# Single substitutions in a minibinder against UPF0234 protein OP10G_0493

The target was the bacterial UPF0234 protein OP10G_0493.

Target sequence: MAVTEFSFDIVSRADKMEVKNAIGQAEKELANRYDLKGTKCEIVHDKDDVSLIADDEFRMQQLQDIVFSKLIKRGIDARSIEWGKIEPGAGISVKCKLNLKQGIEQDKAKALTKQIRDNKALKVQSQIQGEEVRVSSKSKDDLQKAMAFVKGLDLDFPVDFVNFR

Starting binder sequence: GVTIEDVRRMNSAQLFDVLARQYRRVEDNPNISRAELRRMRVVFREAFEVLQRRYEEARRGGDRSRERWYRMLLRLVIRILEIVARRLAQ

Backbone model:
Amino acid sequence: MAVTEFSFDIVSRADKMEVKNAIGQAEKELANRYDLKGTKCEIVHDKDDVSLIADDEFRMQQLQDIVFSKLIKRGIDARSIEWGKIEPGAGISVKCKLNLKQGIEQDKAKALTKQIRDNKALKVQSQIQGEEVRVSSKSKDDLQKAMAFVKGLDLDFPVDFVNFR
Amino acid sequence: GVTIEDVRRMNSAQLFDVLARQYRRVEDNPNISRAELRRMRVVFREAFEVLQRRYEEARRGGDRSRERWYRMLLRLVIRILEIVARRLAQ
């Protein structure tokens, strides 16, 4: 019985539960940091939104480092972490949003599909589907080669391979 | 384990995997021997030098995404080195 094509999806996602755990651990460290007592340093976790508040940019960098370290400890890929612009907060303070990148940005998806297409040894087709990239072929061996190729790329965003058909 | 030559050959994604794994190891394991800590210090000083060079190349080339990425890796390796240095001072 013939199978027309095999496929998988390339996705980029951060585990939301592990992020929540990391923020909890960062809050505990912040509470215990003697050198930060009396400062405006605060982690605000409103549902899924995480913001940092600090006295100034120097304190903000310290707070960012605490949060970053706990995210790494919980297995979050640093390529998913993006700090928002540091903006004026209430009173004499600054605020910064934690942006956890989900999905593959269109320009990065275009670059990724181009890299796959330009490798003529990979006999696969690739297509952008929303924030994902689908890779398909009549050959499972060619799909495995494509997956290995993508794993070896020096990407600035993390990838996982899902929806194997 | 990871050697100086390994660090020099790794792309940034591979190097991140090593750094993240070693960071978790250092954070979670208080019983790493002093000999192993010294070995880690040597290897990760080289990782710092490699990442510093790549950071400068990305910055000069105007590649803001890679510049930001390498800066994050530099912060991670510095954190590892600080922990190792603190434990070796005990």

All structures and effects on binding described here were computed predictions, not laboratory measurements.

## 1. Leucine in place of Met72

The starting design served as the parent, and its Met72, in helix 4, rested against target Ile81. With leucine there, the mutant scored about the same, and methionine was retained. Leu72 lay against target Phe68 instead, so one hydrophobic contact had apparently been exchanged for another of similar value.

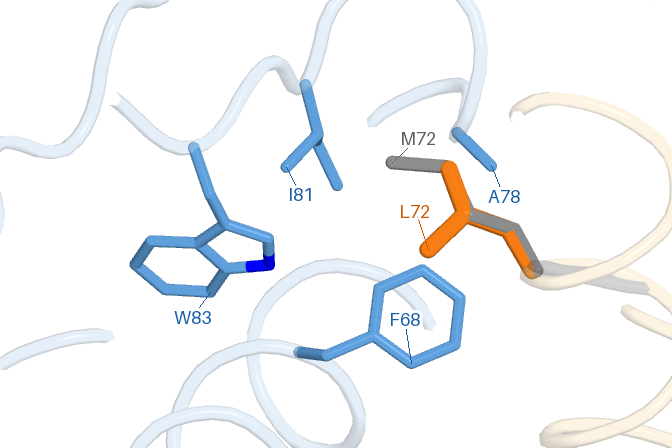
Leucine (orange) in place of binder Met72 (gray), with target Phe68, Ala78, Ile81 and Trp83 in blue. Throughout, dashed lines are the polar contacts of just the one model drawn; some don't hold up in repeat predictions, and the text doesn't count them.

## 2. Histidine in place of Arg79

Binder Arg79, farther along helix 4, only grazed target Ser69. Histidine left predicted binding essentially unchanged and was not adopted. It made the same marginal contact, which suggested that neither polar side chain contributed much here.

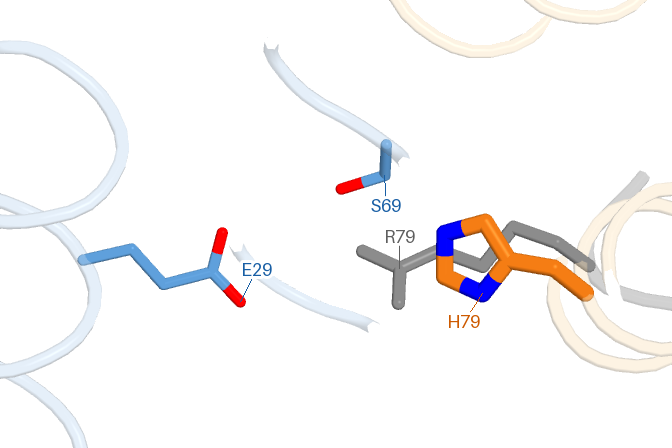
Histidine in place of binder Arg79, with target Glu29 and Ser69.

## 3. Valine in place of Trp69

Trp69, in binder helix 4, packed against target Ala78 and Arg79. The valine mutant scored far above the parent and replaced it.

Val69 kept the contact with target Arg79 and met Asp156 instead of Ala78. Binder Asn11 gained hydrogen bonds to the backbone of target Lys151 and Leu153, and binder Glu27 formed a salt bridge with target Lys73. Binder Ala13 lost its backbone hydrogen bond to target Asp154, and binder Tyr23 its contact with target Ile72. Removing the bulky indole may have let the binder settle more favorably across the site.

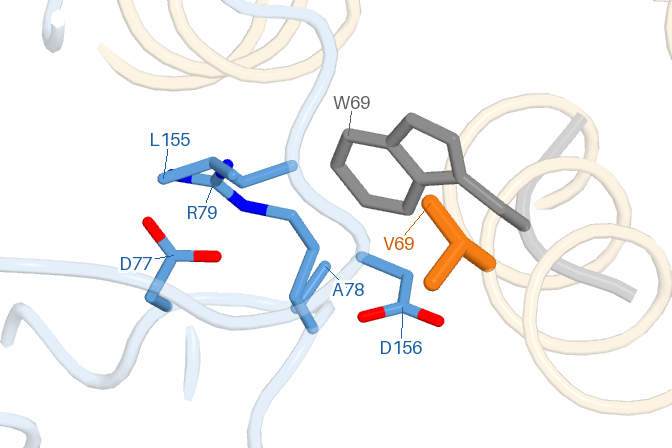
Valine in place of binder Trp69, with target Ala78, Arg79 and Asp156 among the surrounding residues.

## 4. Aspartate in place of Asn11

From a binder loop, Asn11 hydrogen-bonded to the backbone of target Lys151, Gly152 and Leu153, and lay against Leu153 and Asp154. Aspartate was predicted to bind far worse and was discarded.

Asp11 still touched target Asp154, but this brought two negative charges together. The bonds to the target backbone disappeared, as did one from binder Tyr70 to Asp154. Both charge repulsion and the loss of the amide's hydrogen-bond donor probably contributed.

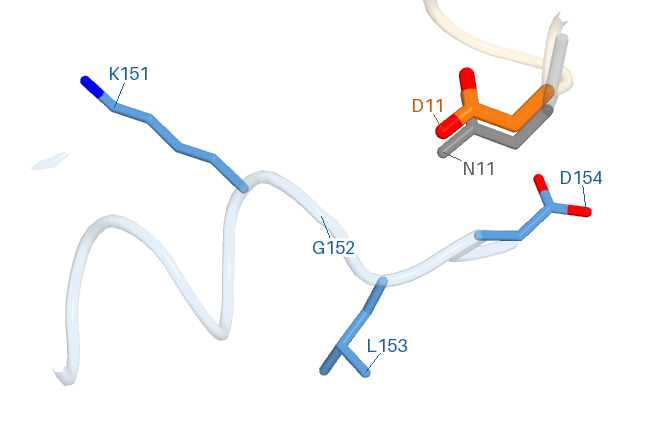
Aspartate in place of binder Asn11, with target Lys151, Gly152, Leu153 and Asp154.

## 5. Threonine in place of Leu76

Leu76, in binder helix 4, sat on the hydrophobic target residues Phe68 and Ile72. The threonine mutant was a much poorer predicted binder, so leucine stayed.

Thr76 scarcely reached either residue and was presumably too short and polar to cover them. New contacts from binder Phe16, Tyr23 and Met72 to target Ile76, Ile72 and Ile81, respectively, did not compensate.

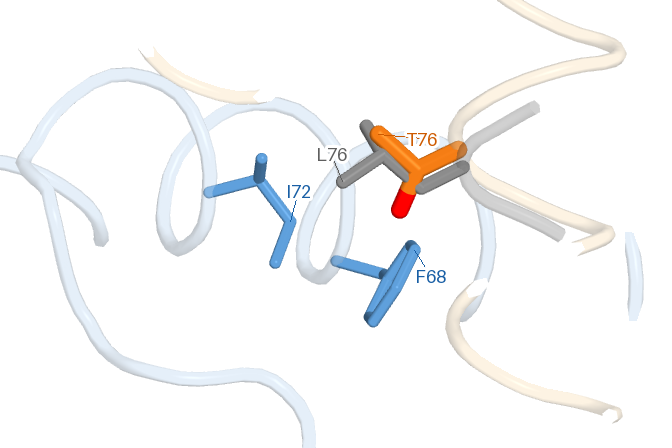
Threonine in place of binder Leu76, with target Phe68 and Ile72.

## 6. Leucine in place of Arg79

In the Val69 parent, binder Arg79 still made only glancing contact with target Ser69. Leucine was expected to enhance affinity, and the design carrying both Val69 and Leu79 became the parent.

Leu79 packed against target Asp65 and Phe68, while binder Arg66 lost its packing against target Asp154. Leucine likely extended the hydrophobic face of helix 4 over Phe68, which neither arginine nor histidine had engaged from this position.

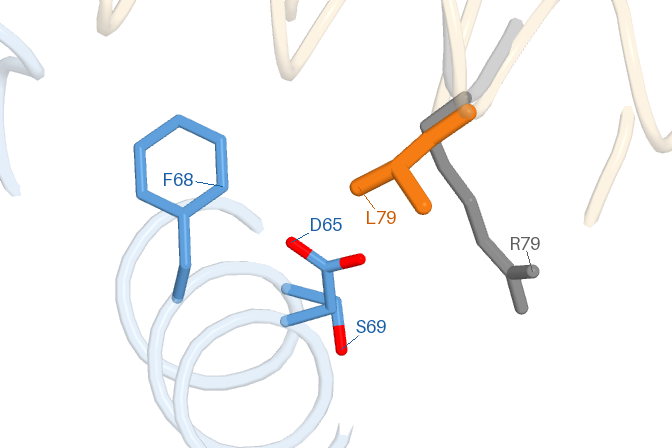
Leucine in place of binder Arg79, with target Asp65, Phe68 and Ser69.

## 7. Glutamine in place of Arg41

Arg41, in binder helix 3, had no persistent contact with the target. The glutamine mutant scored roughly level with the parent and was not carried forward. Although binder Glu27 gained packing against target Lys73, Gln41 itself found no partner, consistent with a position outside the interface.

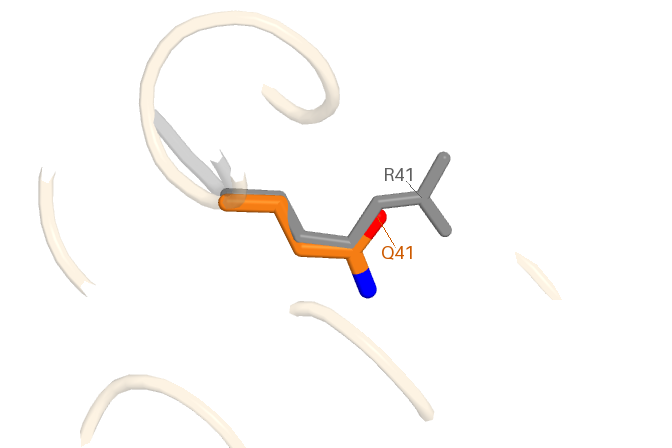
Glutamine in place of binder Arg41, with no target residue near enough to be shown.

## 8. Leucine in place of Arg75

Arg75, in binder helix 4, formed a salt bridge with target Asp65 and leaned on Phe68. Substituting leucine gave a poorer predicted binder, and the parent was kept.

Leu75 preserved the Phe68 contact but could not pair with Asp65. Binder Leu79 also lost contact with Asp65, although binder Arg66 regained its packing against target Asp154. Hydrophobic contact alone seemed insufficient where arginine had also supplied a complementary charge.

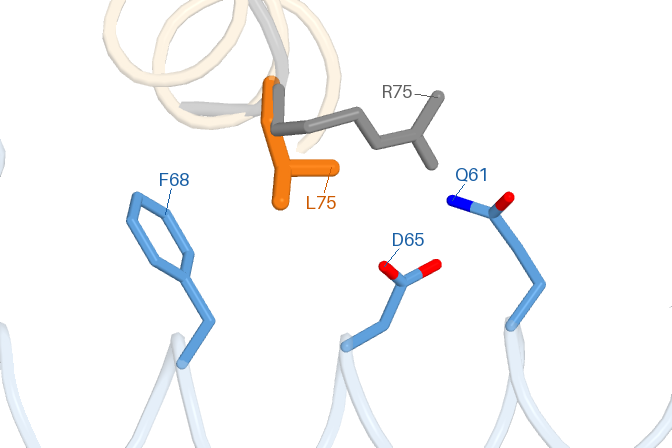
Leucine in place of binder Arg75, with target Gln61, Asp65 and Phe68.

## 9. Phenylalanine in place of Leu76

The parent's Leu76 still covered target Phe68 and Ile72. With phenylalanine, the design scored far below the parent and was set aside.

Phe76 touched the same pair, but binder Arg24 lost its hydrogen bond to the Ile72 backbone, and binder Arg75 no longer rested on Phe68. The larger, rigid ring may have disturbed these neighboring contacts. Together with the threonine result, this suggested a need for leucine's size and shape.

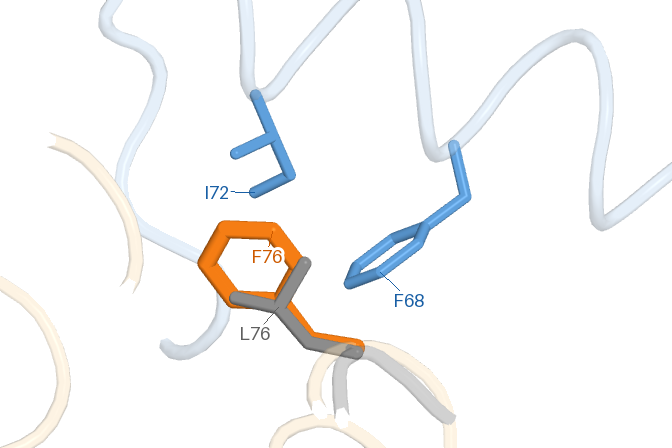
Phenylalanine in place of binder Leu76, with target Phe68 and Ile72.

## 10. Alanine in place of Leu79

Binder Leu79 lay against target Asp65 and Phe68. Shortening it to alanine was expected to reduce affinity, so leucine remained. Ala79 made no lasting contact with the target, and binder Arg75 lost its packing against Phe68. This implied that leucine's earlier benefit came at least partly from its own packing, beyond the removal of arginine.

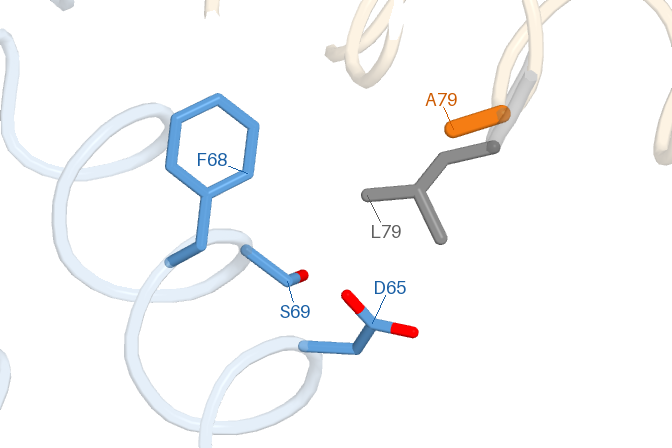
Alanine in place of binder Leu79, with target Asp65, Phe68 and Ser69.

## 11. Tyrosine in place of Val69

Binder Val69 touched target Arg79 and Asp156. The tyrosine mutant was predicted to bind worse and was not retained.

Tyr69 contacted target Ala78 and Arg79, as tryptophan had. Binder Arg68 traded hydrogen bonds to the backbone of target Arg79 and Ile81 for a salt bridge with Glu82. Binder Asn11 lost its bond to target Leu153, while binder Arg66 gained contact with target Asp156. Both aromatic residues had thus scored below valine, possibly because their bulk hindered nearby hydrogen bonding to the target backbone.

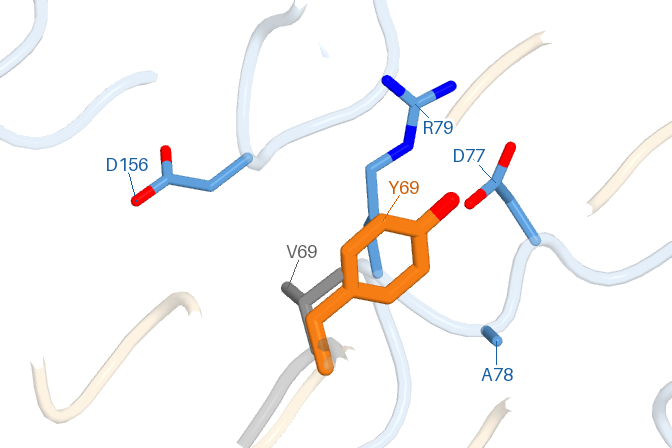
Tyrosine in place of binder Val69, with target Asp77, Ala78, Arg79 and Asp156.

## 12. Phenylalanine in place of Tyr70

Tyr70, in binder helix 4, hydrogen-bonded to target Asp154. Removing its hydroxyl made little difference to predicted affinity, and the parent stood. Phe70 had no stable target contact, so the bond appeared dispensable, perhaps because binder Ser12 and Arg66 also held Asp154.

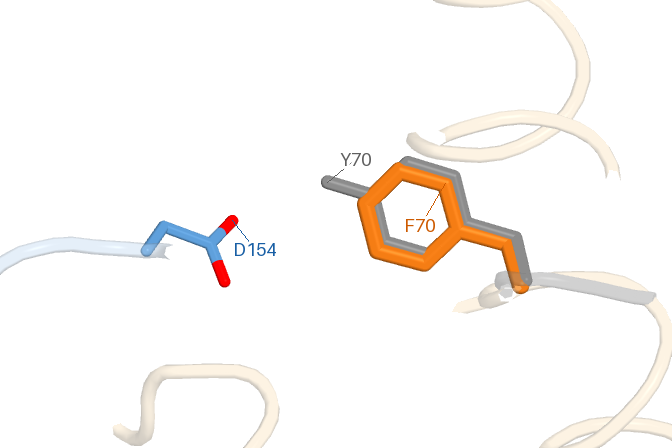
Phenylalanine in place of binder Tyr70, with target Asp154.

## 13. Glutamate in place of Asp28

Asp28, in binder helix 2, formed a salt bridge with target Lys73. Glutamate gave a comparable predicted binder and was not adopted. The bridge persisted, and binder Glu27 gained packing against the same lysine, whose flexibility probably accommodated the longer acid.

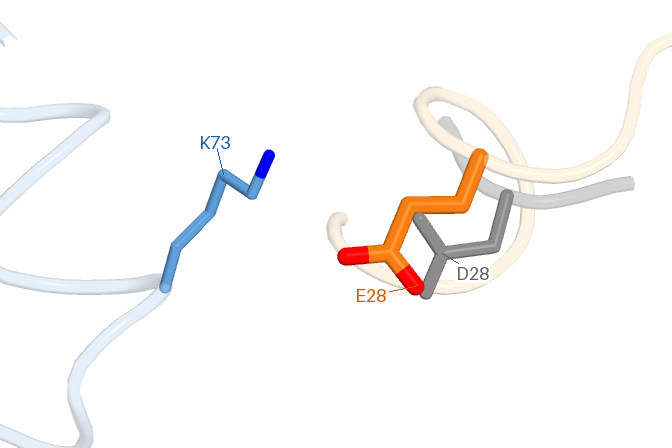
Glutamate in place of binder Asp28, with target Lys73.

## 14. Histidine in place of Ser12

At the start of binder helix 2, Ser12 hydrogen-bonded to target Asp154 through both its backbone and its side chain. Histidine was expected to reduce affinity sharply, and serine was kept.

His12 retained the backbone bond, but its ring merely packed against Asp154 and bonded to the backbone of target Leu155 instead. Binder Arg66 and Tyr70 each lost a hydrogen bond to Asp154. The ring likely crowded this polar network, outweighing any relief from the lost like-charge contact between binder Asp63 and target Asp156 or the new contact between binder Leu79 and target Ser69.

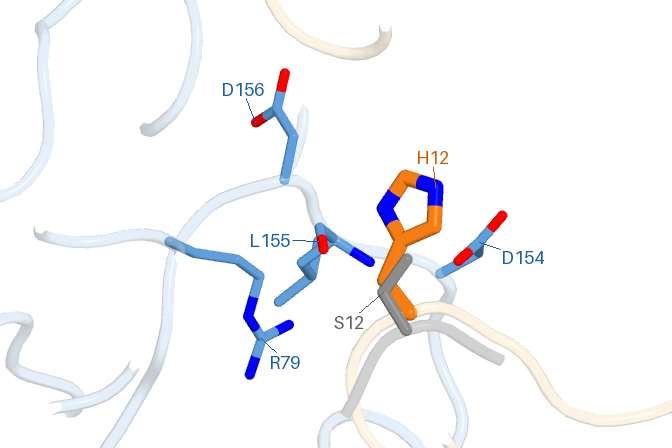
Histidine in place of binder Ser12, with target Arg79, Asp154, Leu155 and Asp156.

## 15. Threonine in place of Leu76 alongside Leu79

Binder Leu76, packed against target Phe68 and Ile72, was again replaced by threonine, now in the parent containing Leu79. The mutant scored below that parent and was dropped.

Thr76 again only brushed both residues. Binder Arg24 lost its bond to the target Ile72 backbone, binder Leu79 exchanged target Asp65 for Ser69, and binder Phe16 gained contact with target Ile76. The nearby Leu79 apparently could not make up for the missing hydrophobic cover.

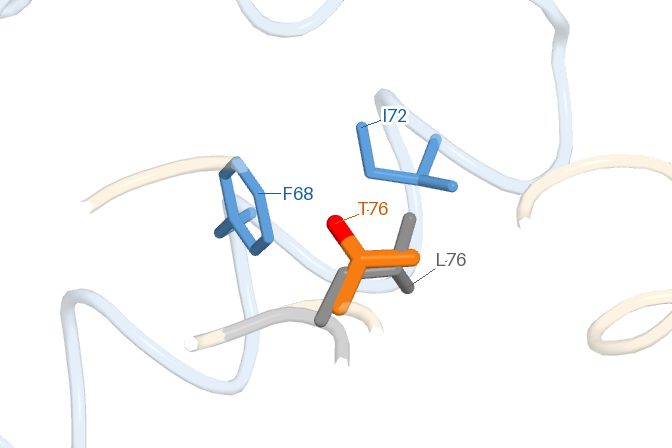
Threonine in place of binder Leu76, shown beside target Phe68 and Ile72.

## The best design and what the predictions favored

The best design carried valine in place of Trp69 and leucine in place of Arg79. It scored far above the starting design, and its interface was predicted with confidence.

Final binder sequence: GVTIEDVRRMNSAQLFDVLARQYRRVEDNPNISRAELRRMRVVFREAFEVLQRRYEEARRGGDRSRERVYRMLLRLVILILEIVARRLAQ

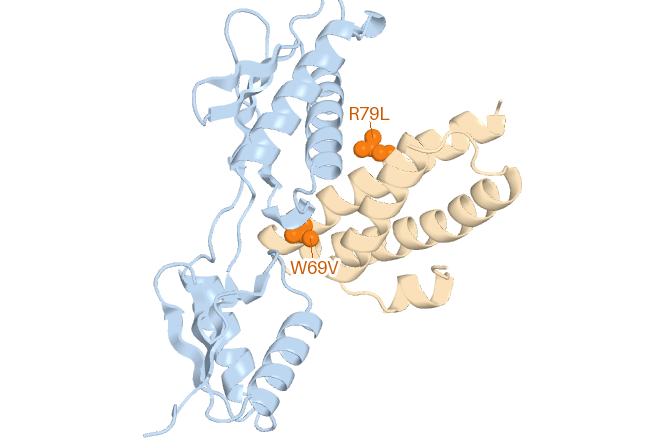
The final complex, with the target in pale blue, the binder in pale orange and the substituted Val69 and Leu79 side chains as orange spheres.

Over target Phe68 and Ile72, the predictions favored an aliphatic binder surface, with leucine at positions 76 and 79 and either methionine or leucine at 72. Beside it, they preferred binder Arg75 paired with target Asp65. Around the target loop bearing Asp154 and Asp156, they favored compact binder residues: valine at 69 and the hydrogen-bond donors Asn11 and Ser12. Either acid at binder position 28 suited target Lys73, while Arg41 and the Tyr70 hydroxyl of the binder appeared dispensable.

The predictions disfavored aromatic bulk at binder positions 12, 69 and 76, shorter side chains at 76 and 79, a negative charge at 11, and loss of the positive charge at 75.